Scientist: How does a nanobody grip a surface where greasy side chains lie among charges of both signs? That is the problem at this site on anaphase-promoting complex subunit 10, from an unclassified Coemansia.

The target sequence is: MACSNLPDISSRGHWSASSSKHGYPPTKLIDSNPETFWQSDGQQPHHLSVQFNTRQSIHAIALYLDYEKDESYTPCKLLVFTGTNSRDMQLIRESDITSEPQGWIQLSLSDDLTALQAHFVRIELPLNFENGRDVRVRLAKILGPPPSREIFRNEHILPFTSAEFYTYDSFR

The starting nanobody is: QLQLVESGGGLVQAGGSMRLSCAASRNSNYLYVGWHRQAPGKQRELVAKILLRYPSYADSVKGRFTISRDNTKNTVYLQMNSLKVEDTAVYYCAAGDESDRWDYWGQGTQVTVSS

The two are predicted to dock like this:
């Protein structure tokens, strides 16, 4: 099922990764195909980065993960940084993935419906299930704030308050 | 400007242990702090690095070395156990915001492992 109805601003940015196995580049993250993936091949920890040319309003990030297929390649810890570039960024959110993911997971970067202003997002993936070394991510999104309250539908937003874990449930 | 000062090096017998310290002159926003080493005639190599509290290690030292960070003291440590003669090198600490780019370096501390 689709990720939440939040505006997807992923295509506005330049995506890069800490490392990429040949044939599995970070372009797979935004190709809308959950059967393809980016895979690391470098030293841990692994990360993804998105650099925007102009300041963006960012509410959440989302990853498409498939533990049944990827097993030890599946990340189980996320660190999200935002800022202007890799030299000027701050940790915004740290989250565990404690259930074995199958589909979209979404992590809000604030506790309310507000958005952060940033030119740069870094997603660090320091730990995997089963103590795995390399990481796979099948899709990724950078999500803007919800539209006007008058047109926003509650069924498309998961109002989770857990600071340690946030998962967006999709219809399958 | 950020200054990094290593300490704790010296002479140790093989199988022994040693703890290195890397003190920073002030708090910084650098995400990575790492230990590198350079043996005579070899290129400098990354040994261990730490992102916040999340360490990673070169294969040659995994299970023997432990990196840790104490932000209240602006200090990063490298605990080296089960030392081998091939661990003999000058050890440098470094800081940066990318896993492959190190913006600041210490002057190094000699570690010598005798058989």
């Amino acid at each position: 099922m689709a990720c939440s109805n939040l505006p997807d601003i992923s295509s506005r940015g330049h995506w890069s990764a800490s490392s990429s196995k040949h044939g599995y580049p970070p372009t797979k993250l935004i190709d809308s195909n959950p059967e393809t993936f980016w895979q690391s091949d470098g030293q841990q920890p692994h990360h993804l980065s998105v650099q925007f040319n102009t300041r963006q309003s960012i509410h959440a990030i989302a990853l498409y993960l498939d533990y049944e297929k990827d097993e030890s390649y599946t990340p189980c810890k996320l660190l999200v940084f935002t800022g202007t570039n890799s030299r000027d960024m701050q940790l915004i959110r740290e989250s565990d993935i404690t259930s074995e993911p199958q589909g979209w997971i979404q992590l809000s970067l604030s506790d309310d419906l507000t958005a952060l202003q940033a030119h740069f997002v870094r997603i660090e993936l320091p730990l995997n299930f089963e103590n795995g070394r390399d990481v796979r991510v099948r899709l990724a999104k950078i999500l803007g704030p919800p539209p006007s309250r008058e047109i926003f539908r509650n069924e498309h937003i998961l109002p989770f308050t857990s600071a340690e874990f946030y998962t967006y449930d999709s219809f399958r | 400007q950020l200054q990094l000062v290593e300490s704790g090096g010296g002479l140790v017998q093989a199988g022994g242990s040693m703890r290195l310290s890397c003190a920073a002159s002030r708090n910084s926003n650098y995400l990575y702090v790492g230990w590198h080493r350079q043996a005579p005639g070899k290129q400098r190599e990354l040994v261990a690095k730490i992102l916040l509290r999340y360490p990673s290690y070169a294969d040659s030292v995994k299970g023997r070395f432990t990196i840790s960070r104490d932000n209240t003291k602006n200090t990063v440590y490298l605990q080296m156990n089960s030392l081998k003669v091939e661990d003999t090198a000058v050890y440098y600490c470094a800081a940066g915001d990318e896993s492959d780019r190190w913006d600041y370096w210490g002057q190094g501390t000699q570690v010598t492992v005798s058989s």

Colleague: Every structure and outcome here is computed rather than measured, with effects on binding inferred from modelled complexes. Numbering runs sequentially along each chain, not by an antibody scheme, and all mutations are in the nanobody.

Scientist: What does the first round, p.Tyr32Arg + p.Leu51Asp, do?

Colleague: Tyr32 in CDR1 rests on target Pro45 and hydrogen-bonds to Glu124, while Leu51 in CDR2 touches both of those and Leu79. The pair is expected to reduce affinity, and no reliable pose emerges. Aspartate beside Glu124 may be repelled, though neither mutation is isolated.

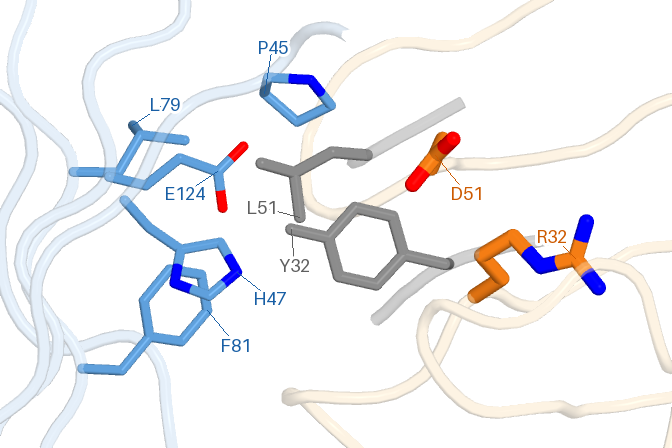
The sites of p.Tyr32Arg + p.Leu51Asp, with old side chains gray, new ones orange, and target residues including Pro45, Leu79 and Glu124 blue. Throughout, dashed lines are the polar contacts of just the one model drawn; a bond that most other predictions lack is treated as absent in the text.

Scientist: And p.Leu51Phe + p.Tyr54Trp?

Colleague: Besides Leu51, this changes CDR2's Tyr54, which hydrogen-bonds to target Lys77 and Glu94 and also lies against Leu79, Pro126 and Leu127. The variant underperforms the start in silico. Its placement is uncertain, but the larger rings may not fit.

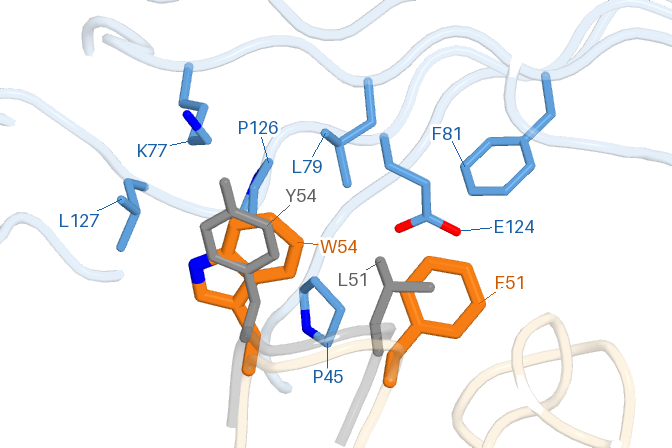
A view of p.Leu51Phe + p.Tyr54Trp with target Lys77, Leu79, Glu124 and Pro126.

Scientist: What about p.Glu98Asp?

Colleague: Glu98 in CDR3 forms a salt bridge with target Arg122 and a hydrogen bond with Ser86. Shortening it is predicted to be tolerated, without gain, so the start remains the current lead. Keeping the charge may suffice, but there is no dependable pose to check.

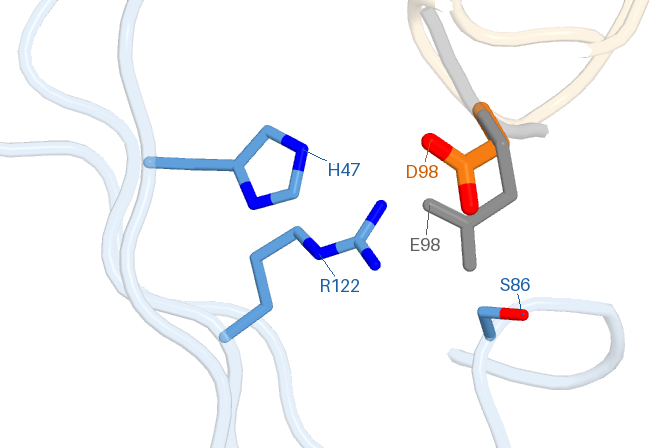
The site of p.Glu98Asp with target His47, Ser86 and Arg122.

Scientist: How does p.Leu51Tyr fare?

Colleague: Leu51 sits against target Pro45, Leu79 and Glu124, and tyrosine there is predicted to be damaging. The complex cannot be modelled confidently, but a bulky polar ring may suit this spot less well than leucine.

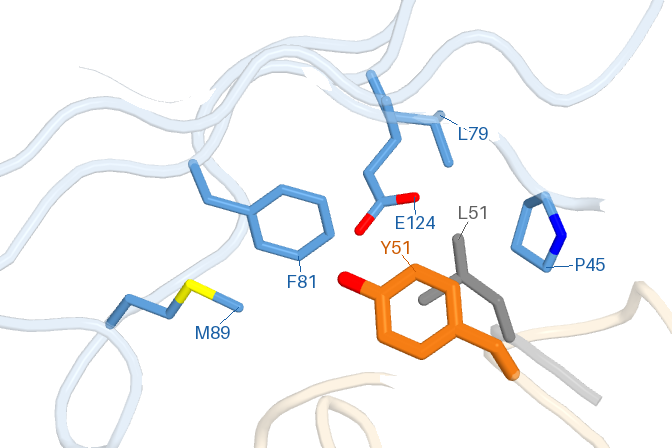
A close-up of p.Leu51Tyr with target Pro45, Leu79 and Glu124.

Scientist: What happens with p.Asp97Phe?

Colleague: Asp97 in CDR3 lies against target Ser86 and Arg87. The mutation is expected to enhance affinity greatly, and this variant becomes the current lead. Phe97 leans on Arg87, and its backbone hydrogen-bonds to target Arg122. An aromatic face probably suits arginine's long chain and flat charged tip.

Other contacts shift too. Nanobody Tyr30 gains target Leu91, and framework Lys62 nears the like-charged target Arg133. Nanobody Leu31 leaves target Phe81 and Met89, and Leu51 leaves target Leu79.

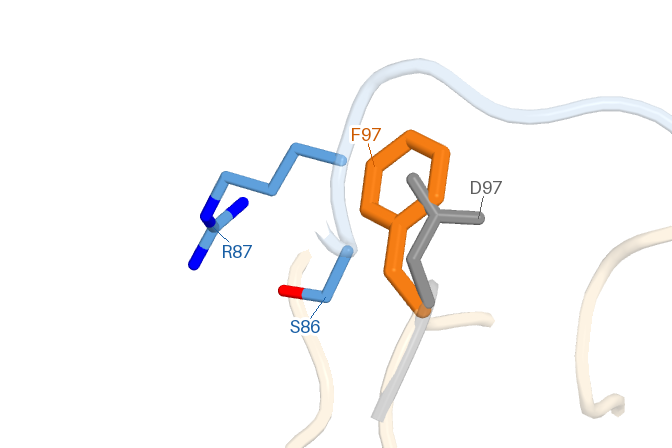
The site of p.Asp97Phe with target Ser86 and Arg87.

Scientist: And p.Ser99Ala, on that background?

Colleague: Ser99 in CDR3 only grazes target Ser18, Pro45 and His47. Alanine underperforms badly in silico, keeping just a faint touch on Pro45. These contacts do not explain so large a loss.

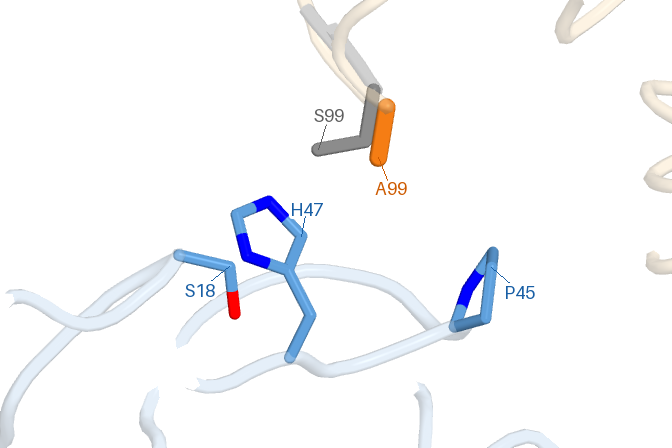
A view of p.Ser99Ala with target Ser18, Pro45 and His47.

Scientist: What comes of p.Arg101Asp + p.Asp103Trp?

Colleague: Both CDR3 residues sit near target Arg87, Arg101 as a like charge and Asp103 as a salt-bridge partner. The combination is predicted to be severely damaging and yields no trustworthy pose. Losing the bridge or adding bulk may outweigh any relief of repulsion.

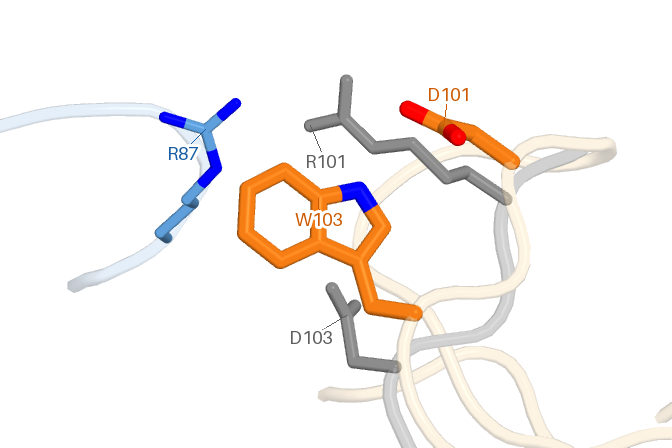
The sites of p.Arg101Asp + p.Asp103Trp with target Arg87.

Scientist: How about p.Tyr30Trp + p.Leu51Val?

Colleague: In the current lead, CDR1's Tyr30 contacts target Phe81 and Leu91, and Leu51 contacts target Pro45 and Glu124. Together the mutations are expected to reduce affinity sharply. The binding geometry is unresolved, though enlarging one side chain while shrinking the other could spoil the fit.

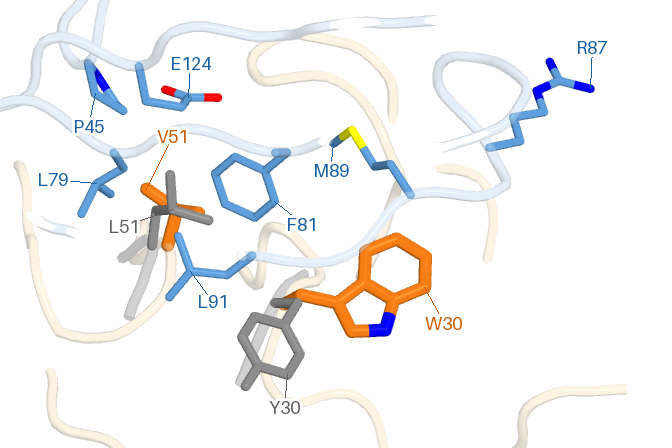
A close-up of p.Tyr30Trp + p.Leu51Val with target Pro45, Phe81, Leu91 and Glu124.

Scientist: What does p.Glu98Gly do?

Colleague: Glu98 still bonds to target Ser86 and Arg122. Glycine underperforms by a wide margin in silico, with no convincing pose. Since aspartate was tolerated earlier, the missing carboxylate is a likely cause, perhaps along with a floppier loop.

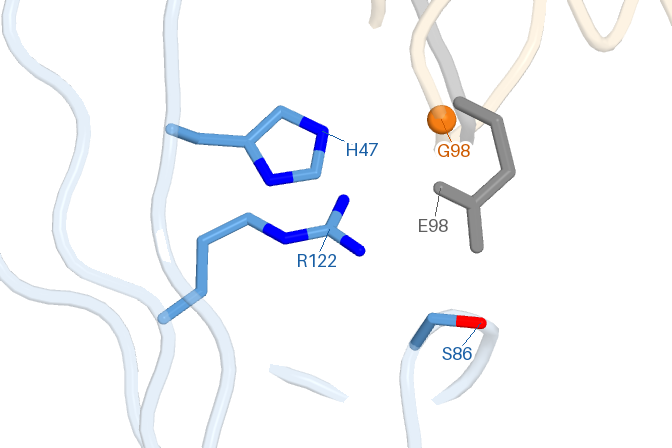
The p.Glu98Gly variant laid onto the earlier design's pose, with target His47, Ser86 and Arg122.

Scientist: And the round with p.Leu52Val + p.Arg101Glu?

Colleague: Leu52 in CDR2 only brushes target Leu79 and Leu91, and Arg101 remains near target Arg87. This pair is predicted to be advantageous, and both mutations enter the current lead. Val52 settles against Leu91, which nanobody Tyr30 gives up, while Glu101 has no lasting target contact. Better hydrophobic fit, less repulsion or both could be responsible.

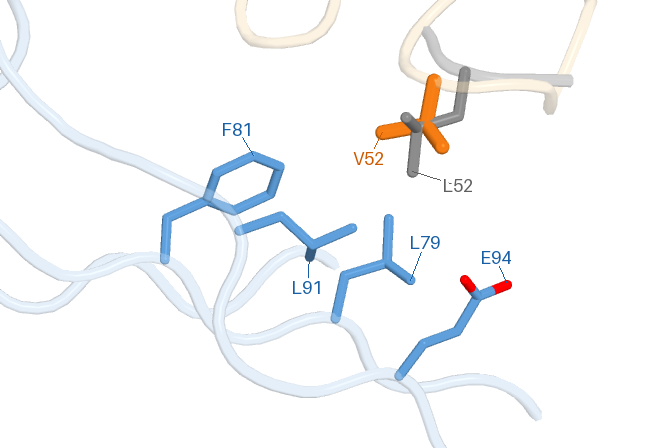
The site of p.Leu52Val with target Leu79, Phe81, Leu91 and Glu94.

Scientist: What follows from p.Tyr54Val?

Colleague: Tyr54 retains its hydrogen bonds to target Lys77 and Glu94 and its seat among Leu79, Pro126 and Leu127. Valine is expected to reduce affinity greatly. No pose is reliable, but a short side chain without a hydroxyl presumably cannot span these partners.

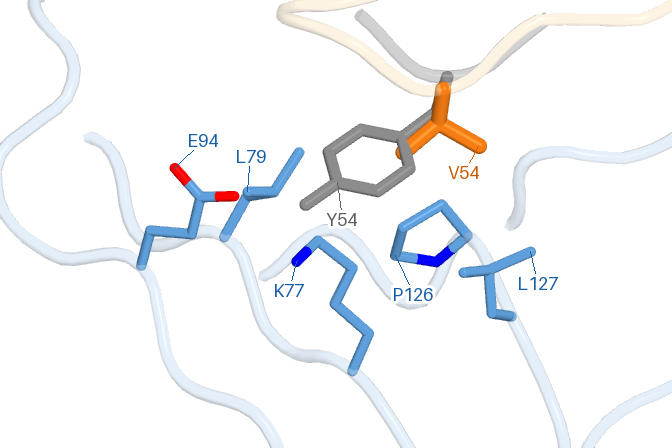
A view of p.Tyr54Val with target Lys77, Leu79, Glu94, Pro126 and Leu127.

Scientist: And next door, p.Arg53Asn?

Colleague: Arg53 makes a salt bridge with target Glu94 but also lies near the positive Lys77. Asparagine is predicted to be tolerated, with no advantage, so arginine stays. Asn53 holds no steady contact, and the lost attraction and lost repulsion may cancel.

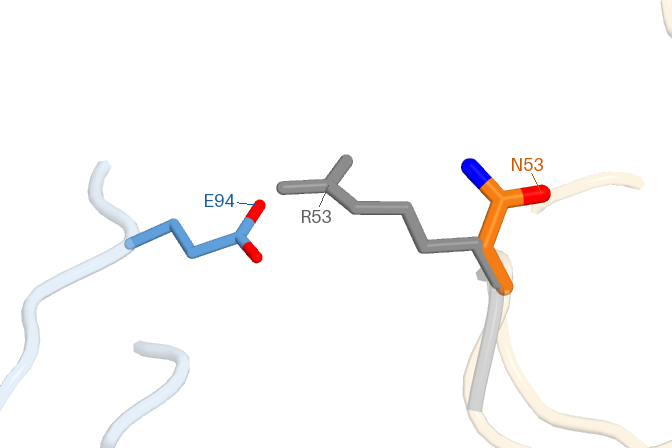
A close-up of p.Arg53Asn with target Glu94.

Scientist: What about p.Ser56Asn?

Colleague: Ser56 in CDR2 now scarcely reaches target Gln44. The variant outperforms the current lead in silico and replaces it. Asn56 lies against Gln44, probably because the longer polar side chain closes the gap.

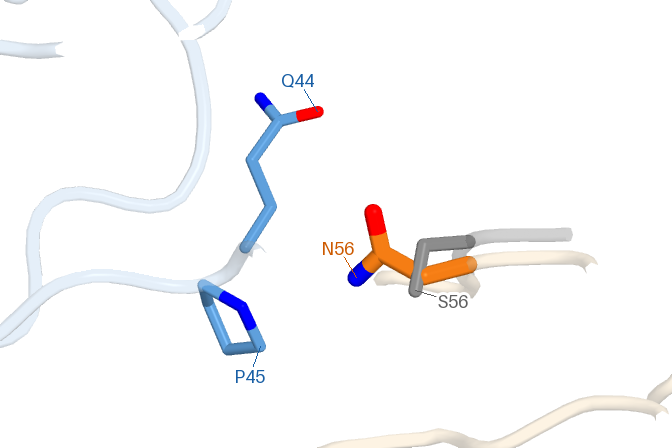
The site of p.Ser56Asn with target Gln44 and Pro45.

Scientist: How does p.Phe97Asn + p.Glu98Gly fare?

Colleague: Phe97 rests on target Arg87 and bonds through its backbone to Arg122. Glu98 pairs with that same Arg122 and now hydrogen-bonds to target His47. Replacing both is predicted to be highly damaging.

Asn97 keeps the backbone bond, touches target Ser86 and Met89, and hydrogen-bonds to the Ser86 backbone, while Gly98 hardly meets His47. Some CDR1 contacts also rearrange. The new contacts apparently cannot replace the ring and salt bridge, although glycine alone was very costly earlier, so asparagine's share is unclear.

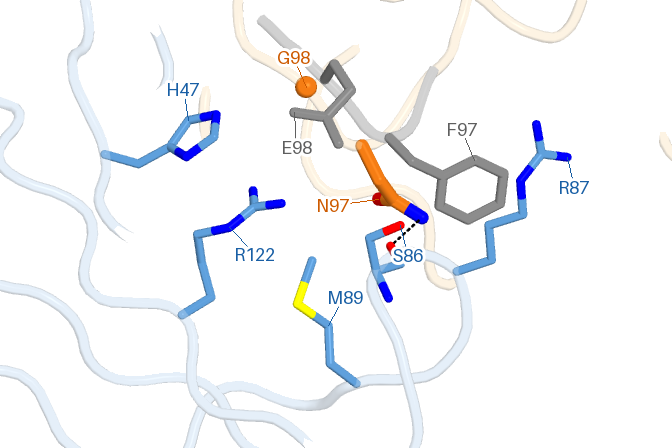
A view of p.Phe97Asn + p.Glu98Gly with target His47, Ser86, Arg87, Met89 and Arg122.

Scientist: And p.Tyr30Ile?

Colleague: Tyr30 now touches target Phe81. Isoleucine performs about equally in silico and is not carried forward. It reaches both Phe81 and Met89, suggesting that another hydrophobic side chain can do this job.

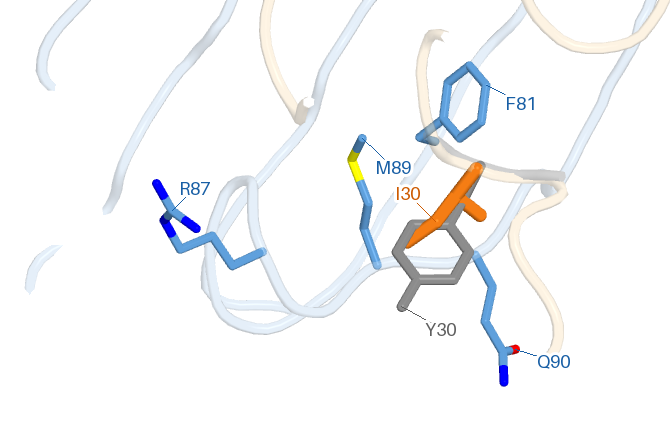
A close-up of p.Tyr30Ile with target Phe81, Arg87, Met89 and Gln90.

Scientist: Which design is best overall?

Colleague: The one carrying p.Leu52Val + p.Ser56Asn + p.Asp97Phe + p.Arg101Glu. It far outperforms the start in silico, and its interface is confidently predicted.

Its sequence is: QLQLVESGGGLVQAGGSMRLSCAASRNSNYLYVGWHRQAPGKQRELVAKILVRYPNYADSVKGRFTISRDNTKNTVYLQMNSLKVEDTAVYYCAAGFESDEWDYWGQGTQVTVSS

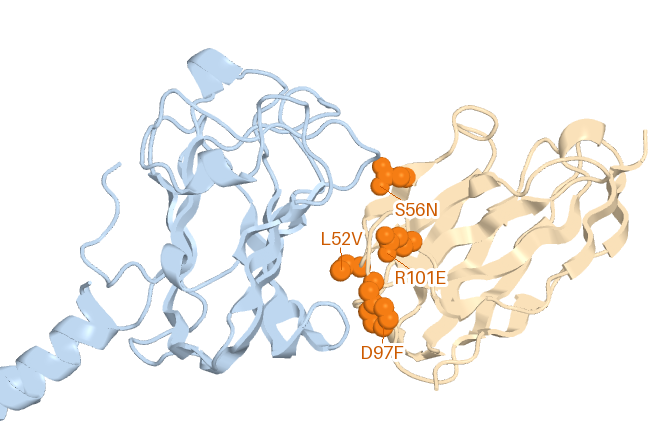
The whole final complex, with the target pale blue, the nanobody pale orange, and side chains that differ from the start as orange spheres.

Scientist: So what does this target want from a binder?

Colleague: The predictions favor a CDR3 that complements the target's arginines: an aromatic ring at 97 against Arg87, an acid at 98 for Arg122, and probably Asp103 bridging to Arg87. They also favor keeping Ser99, which ends up against target Pro45.

In CDR2 they favor Tyr54 for combined packing and hydrogen bonding, leucine at 51, and asparagine at 56 beside target Gln44. Valine at 52, facing the target's leucines, is supported only jointly with glutamate at 101. In CDR1, Tyr32 keeps its hydrogen bond to target Glu124, though it is never changed alone. Positions 30 and 53 look more forgiving.

The changes to avoid, going by these models, are a ring at 51, a small side chain at 54, glycine at 98 and alanine at 99.